Researcher: The target is the Gp37 protein from Enterobacterales.

Target sequence: MNTLNILNDTVNRLQRALPRLACELFPDDPDSYRLNHDIGALLVSYSNTDFGVSQAVDYVMQEQPVRVVVTLVFRSLNSSRGAISALDEVRRVLAGFRPRGCHAPYVLVSEKCLGFASGVWQFALVVQARSMFVQDEPEAPAGIPASLYQEEVS

Starting binder sequence: GDFAAMMIVFNGEFFAENGPDSPEARMFEAAAQRYVDRLEREPSTPESERSLASLRRYLAKVRS

The predicted pose of the binder on its target:
Amino acid sequence: MNTLNILNDTVNRLQRALPRLACELFPDDPDSYRLNHDIGALLVSYSNTDFGVSQAVDYVMQEQPVRVVVTLVFRSLNSSRGAISALDEVRRVLAGFRPRGCHAPYVLVSEKCLGFASGVWQFALVVQARSMFVQDEPEAPAGIPASLYQEEVS
Amino acid sequence: GDFAAMMIVFNGEFFAENGPDSPEARMFEAAAQRYVDRLEREPSTPESERSLASLRRYLAKVRS
Repeated sequence: MNTLNILNDTVNRLQRALPRLACELFPDDPDSYRLNHDIGALLVSYSNTDFGVSQAVDYVMQEQPVRVVVTLVFRSLNSSRGAISALDEVRRVLAGFRPRGCHAPYVLVSEKCLGFASGVWQFALVVQARSMFVQDEPEAPAGIPASLYQEEVS
Repeated sequence: GDFAAMMIVFNGEFFAENGPDSPEARMFEAAAQRYVDRLEREPSTPESERSLASLRRYLAKVRS
């Protein structure tokens, strides 16, 4: 399971649950982004992963807690169509949702007001879903060839 | 107000706080620099000067 599938599943979940809002991946070229929606938008991006320690000595298998950011871009703050109401909705839609390949559902991590400019409020909601990173099976006998990783001496 | 400049600055500052060497933080820094370079080549307007001020302040902060 790859990270882009997690992001796409998140976008699809938000689109289905909140069809009155625009929802998409955060564009690669943010300087060209324009809010073309009269209520607001949800922009999904990867944040980071703090991998767990490997659970085996001679094999890489470790927790992969994927953090995802939903950026809210809204024209009002406190109205029934504003950013505060939208934060409540996004929390309820994502908390407990399990993207493909994750062994645990999203939990809420943090949220923050990023600011207000040009008539638009921006907030960030950070969520985390856990997956497991497992190395590909080697083609050669079980040891990793020394030429790839240099042999460690004890 | 330049909406694109604020998208870069608000999100760039946020991702820099979470990990200044992260790919996302570096993506916004690169986008800010590209936008500054473009605005400097274009005729100056009151709007573009406000955007440049915001972008330059952000870049100075994340590069310090």

Modeller: However believable they look, the structures and binding effects here are all computed, not measured.

Researcher: The first round is I8F. Binder I8, on the first helix, rests against target P30 and D31. How does phenylalanine do?

Modeller: It scores far below the starting design, which remains the incumbent. The variant cannot be placed reliably on the target, so its contacts are unknown. The ring may be too bulky to sit against that short target helix.

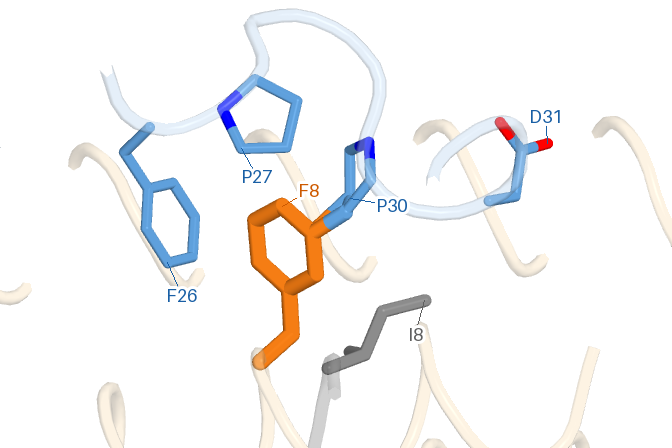
I8F near target F26, P30 and D31, with the old side chain in gray, the new one in orange and target residues in blue. In every panel, a dashed line is a polar contact in that particular model; the description keeps to bonds found in a majority of the models.

Researcher: What about F14P? Binder F14 lies against V69, L114 and A124 on the target's strands.

Modeller: Predicted affinity is far lower, and no dependable binding arrangement emerges. Proline removes a broad hydrophobic ring and lacks the backbone NH that a helix uses for hydrogen bonding, so both packing and helix probably suffer.

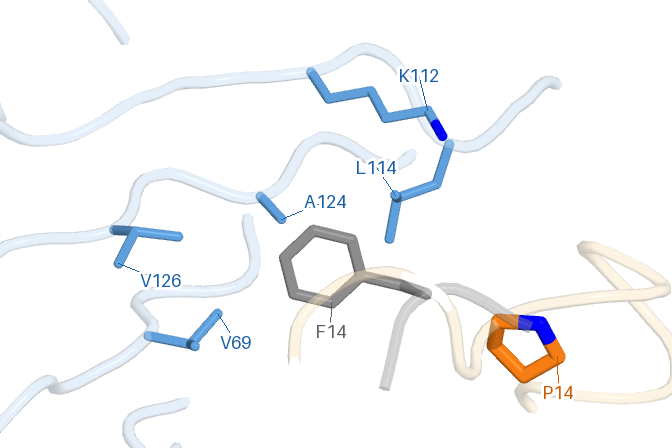
F14P laid onto the incumbent's pose, beside target V69, L114 and A124.

Researcher: A4M lengthens a small binder residue that touches target D31.

Modeller: That is predicted to weaken binding greatly. The binder's position becomes uncertain, but one reading is that alanine allows a close approach that a longer side chain obstructs.

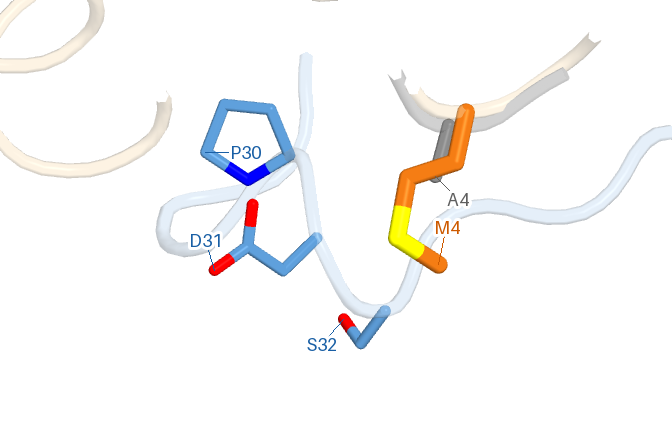
A4M beside target P30, D31 and S32.

Researcher: And F10I with N11H? Binder F10 covers the target strand from L114 to A117, while binder N11 touches target F26 and hydrogen-bonds to T71 and Q122.

Modeller: The pair scores far below the incumbent, with no trustworthy complex. Isoleucine may cover the strand less well than a flat ring, and histidine may not reproduce the amide's hydrogen bonds. Either substitution could be responsible.

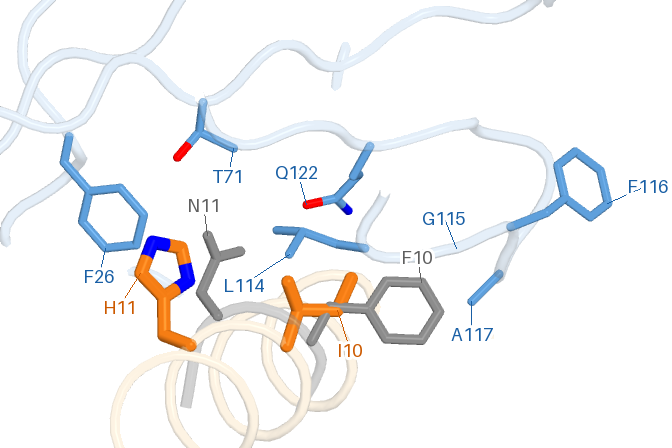
F10I and N11H with target F26, T71, L114 to A117, and Q122.

Researcher: F10H with N11Q alters the same strand cover and hydrogen bonds. What happens?

Modeller: This is also a much poorer predicted binder, and its placement is unresolved. Histidine keeps a ring but is smaller and more polar, while glutamine keeps the amide but moves it outward by a carbon. Chemical resemblance seems insufficient at one or both positions.

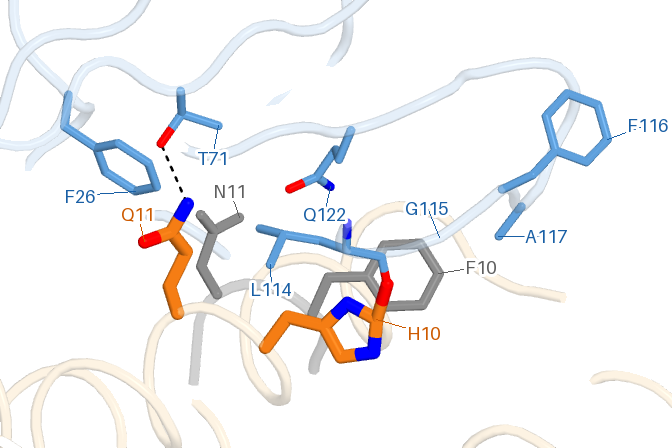
F10H and N11Q with target F26, T71, L114 to A117, and Q122.

Researcher: On the binder's second helix, R34 only grazes target D29. What does R34Y do?

Modeller: It is predicted to diminish binding sharply, leaving no reliable contacts to inspect. Arginine's positive charge may be useful near acidic target D29 and D31 even without close contact, though such a faint touch hardly explains the size of the drop.

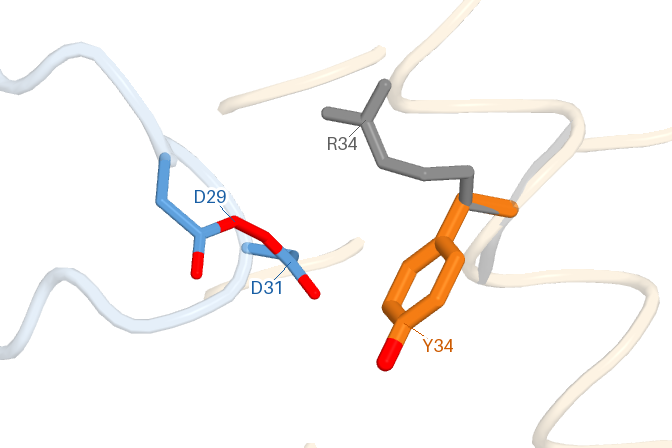
R34Y laid onto the incumbent's pose, near target D29 and D31.

Researcher: Binder N18 just brushes target S47. How does N18Q compare?

Modeller: It scores above the starting design and becomes the incumbent. Q18 still only skims target S47. Elsewhere, binder F14 gains contact with target K112, and binder E24 loses contact with target Y46. The binder may settle a little differently, but the contacts at position 18 do not explain the gain.

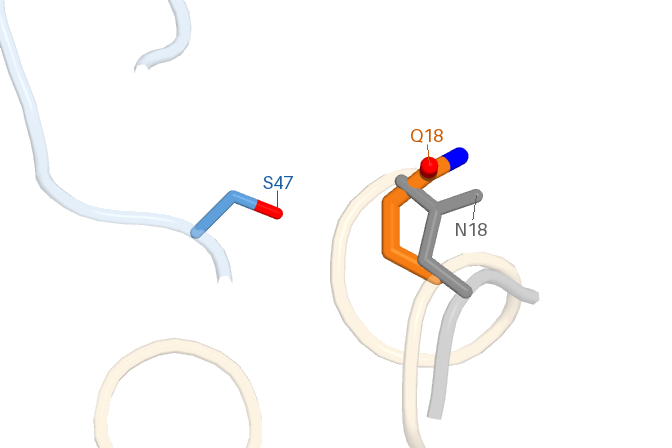
N18Q beside target S47.

Researcher: With Q18 carried forward, binder F14 touches target V69, K112, L114, A124 and V126. What about F14M?

Modeller: Predicted affinity is much lower, and the complex is poorly defined. Methionine is hydrophobic and comfortable in a helix, so this patch appears to need more than that, probably the breadth and rigidity of the phenyl ring.

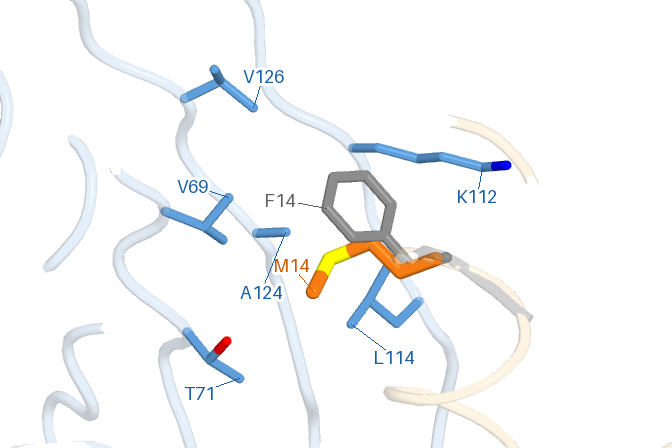
F14M laid onto the incumbent's pose, among target V69, K112, L114, A124 and V126.

Researcher: A4F puts a ring in place of the binder alanine next to target D31.

Modeller: The variant scores far below the incumbent and has no convincing placement. Flexible methionine and rigid phenylalanine both fare badly here, which suggests a shortage of room.

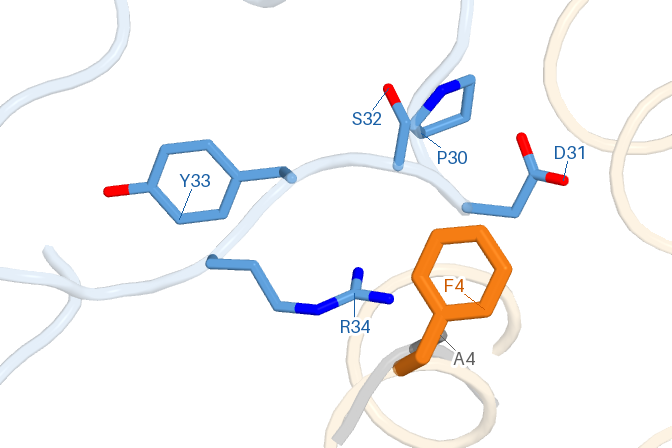
A4F laid onto the incumbent's pose, alongside target P30 to R34.

Researcher: This round combines E17K and R38K. Binder E17 forms a salt bridge with target K112, and binder R38 forms one with target D31.

Modeller: Together they are predicted to weaken binding severely, and the new contacts are uncertain. E17K is the likelier cause because it sets a positive charge beside a target lysine. R38K keeps its charge but changes reach and hydrogen bonding, so it may contribute too.

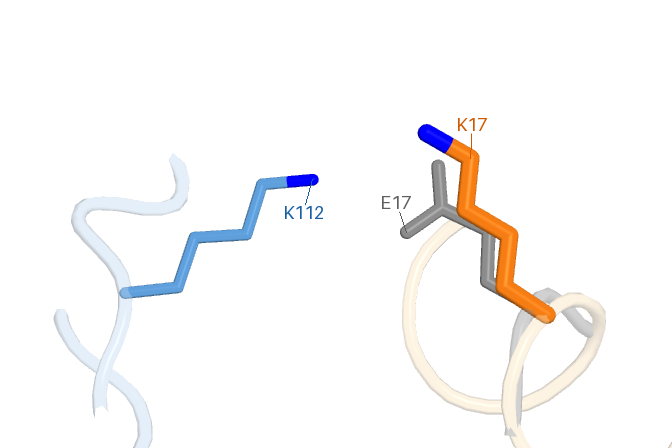
E17K beside target K112.

Researcher: What about M7F with F28L? Binder M7 meets target F26 and Y33, and binder F28 meets target F26 and P30.

Modeller: The pair is predicted to boost binding greatly, and both substitutions join the incumbent. F7 keeps methionine's partners and also reaches target P27, P30 and L43, while L28 still touches target F26 and P30. Binder F15 and M27 gain contact with target F26, and M27 with target P27 too. Binder F3 parts from target R34, and binder A4 from target D31.

The ring at 7 plausibly fills this hydrophobic hollow more completely, with the smaller leucine making room nearby. Neither substitution appears alone, so the credit belongs to the pair.

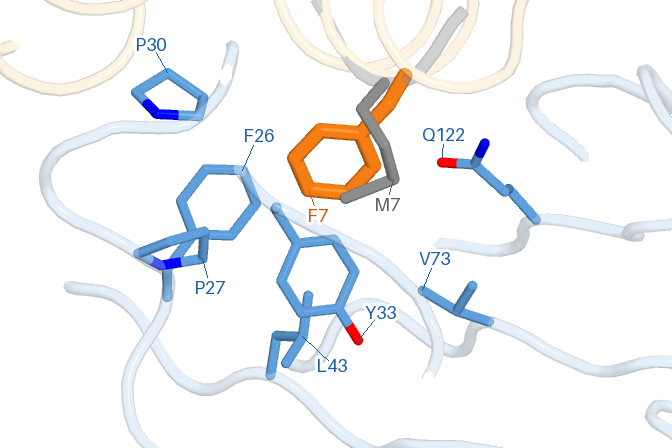
M7F among target F26, P27, P30, Y33 and L43.

Researcher: On that new incumbent, F14W enlarges the binder ring facing target V69, K112, L114, A124 and V126.

Modeller: Predicted affinity is far lower. W14 retains the other partners but loses target V69. The larger indole probably cannot seat itself as phenylalanine does, so its extra surface does not make for a better fit.

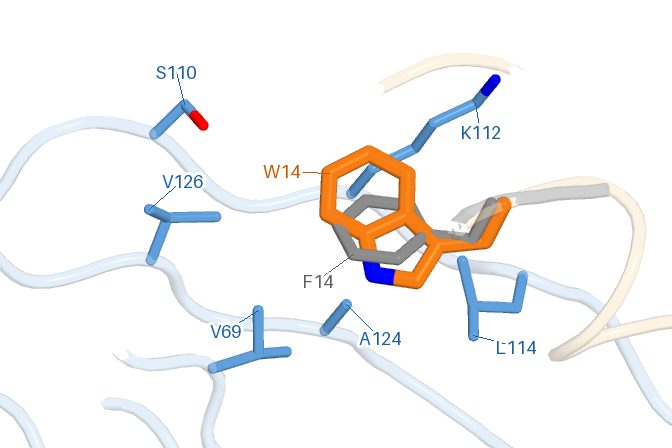
F14W among target V69, K112, L114, A124 and V126.

Researcher: Binder M6 leans on target A117. How does M6I fare?

Modeller: It is a poorer predicted binder than the incumbent. I6 still touches target A117, while binder F3 regains contact with target R34 but loses a backbone hydrogen bond to target S118. Isoleucine branches close to the backbone, which may shift the start of the helix.

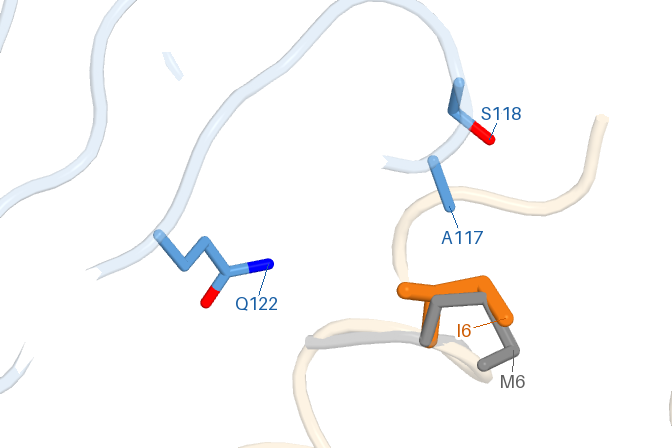
M6I near target A117, S118 and Q122.

Researcher: And F7W? Binder F7 is surrounded by target F26, P27, P30, Y33 and L43.

Modeller: Tryptophan scores far below phenylalanine and yields no credible bound arrangement. The hollow seems to accommodate a single ring but not a fused pair.

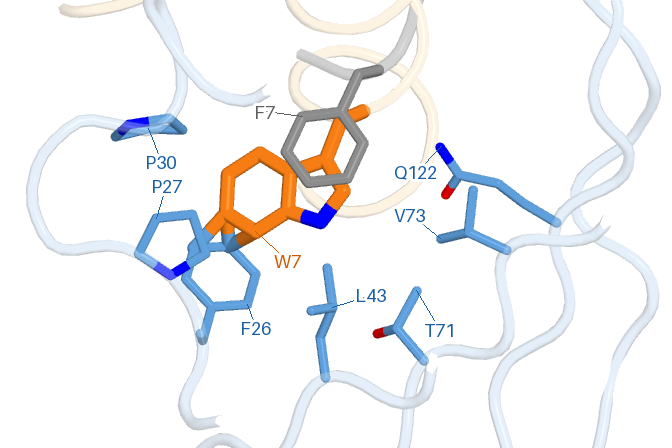
F7W among target F26, P27, P30 and L43.

Researcher: This round pairs A5L with F14L. Binder A5 has no consistent target contact, and F14 sits on the target patch of V69, K112, L114, A124 and V126.

Modeller: The combination is predicted to diminish binding greatly. L5 likewise finds no steady partner, and L14 keeps only target L114 and A124, although binder N11 recovers a hydrogen bond to target T71. Reduced coverage at 14 is the likely cause, in keeping with the other substitutions there, but an effect of A5L cannot be excluded.

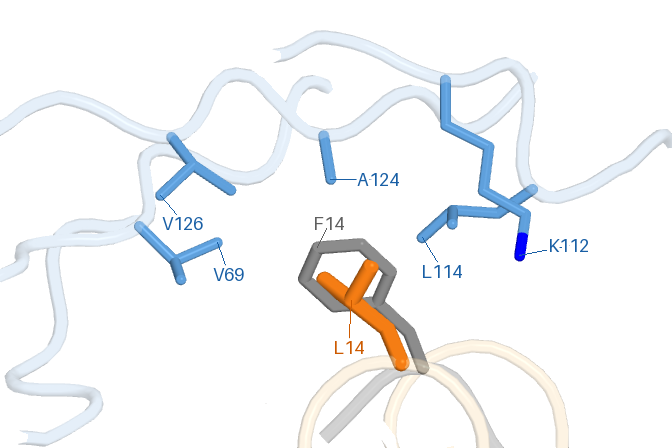
F14L among target V69, K112, L114, A124 and V126.

Researcher: At the binder's tip, G1 makes a backbone hydrogen bond to target S118. What does G1D change?

Modeller: Predicted affinity is about the same, and the incumbent keeps glycine. D1 makes only glancing contact with target S118, while binder F3 picks up target R34. Either the changes offset each other or this terminal hydrogen bond matters little.

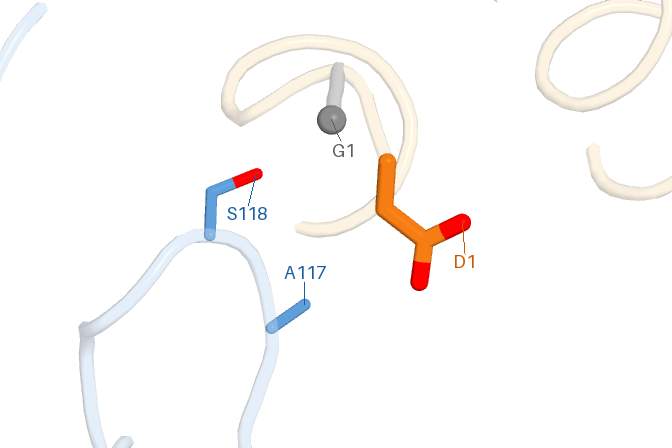
G1D near target A117 and S118.

Researcher: E24K reverses a charge on the binder's second helix, where E24 currently touches target S45.

Modeller: It is predicted to strengthen binding and is carried forward. K24 lies against target F26, while binder F15 loses that contact and binder M27 loses target P27 and D28. Lysine's hydrocarbon stem may suit the aromatic ring, and its charge may complement the target's acidic D28, D29 and D31, although K24 shows no salt bridge.

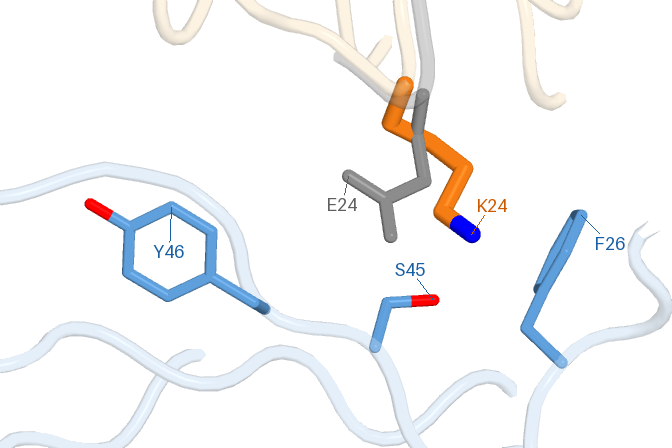
E24K near target F26, S45 and Y46.

Researcher: How does F14P behave in this background, where binder F14 still meets target V69, K112, L114, A124 and V126?

Modeller: It scores far below the incumbent, again without a reliable placement. The gains elsewhere apparently cannot make up for a missing ring and a likely distorted helix.

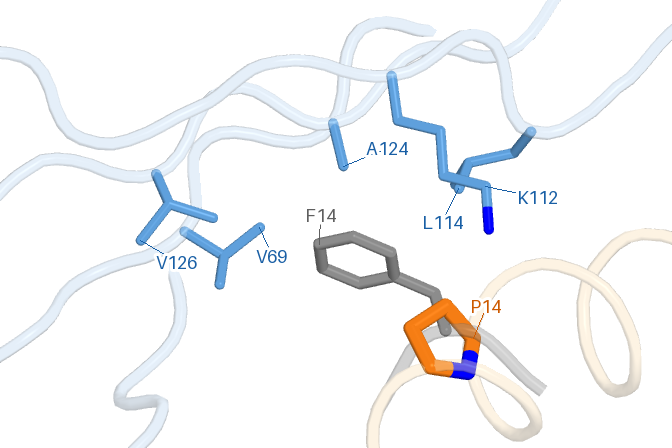
F14P among target V69, K112, L114, A124 and V126.

Researcher: Which design is best overall?

Modeller: The one carrying N18Q, M7F, F28L and E24K. Its predicted affinity is far higher than the starting design's, and its interface is modelled with confidence.

Final binder sequence: GDFAAMFIVFNGEFFAEQGPDSPKARMLEAAAQRYVDRLEREPSTPESERSLASLRRYLAKVRS

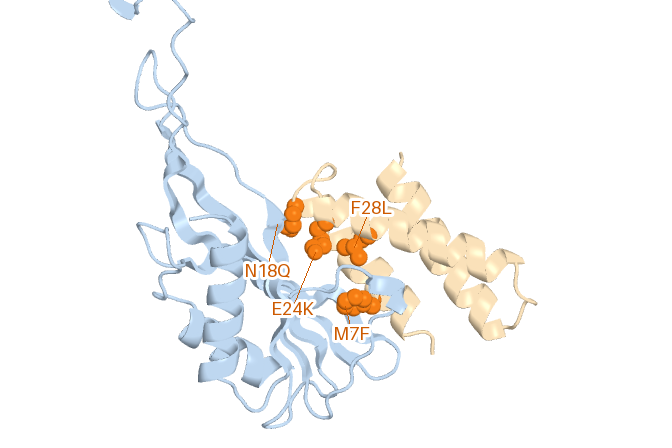
The whole final complex, with the target in pale blue, the binder in pale orange and side chains that differ from the start as orange spheres.

Researcher: What does this target want from a binder?

Modeller: The predictions favor a first helix lined with phenylalanines. Binder F7 fills the hollow by target F26, P30 and Y33, F10 covers target L114 to A117, and F14 spans target V69, L114 and A124. Binder F3 and F15 extend that face, though neither is varied. In its midst, binder N11 offers a short amide to target Q122, and I8 and M6 supply flanking hydrophobic contacts.

On the second helix, they favor L28, in company with F7, and K24, both against target F26. Around the edge they favor Q18 and complementary charges, with binder E17 paired to target K112 and binder R34 to target D29.

They argue against bulk at binder positions 4 and 8, isoleucine at 6, tryptophan at 7, tyrosine at 34, and every replacement tried at 14. The paired changes at 10 and 11, and at 17 and 38, are also disfavored. Throughout the hydrophobic face, matching the shape of each patch appears to matter more than adding surface.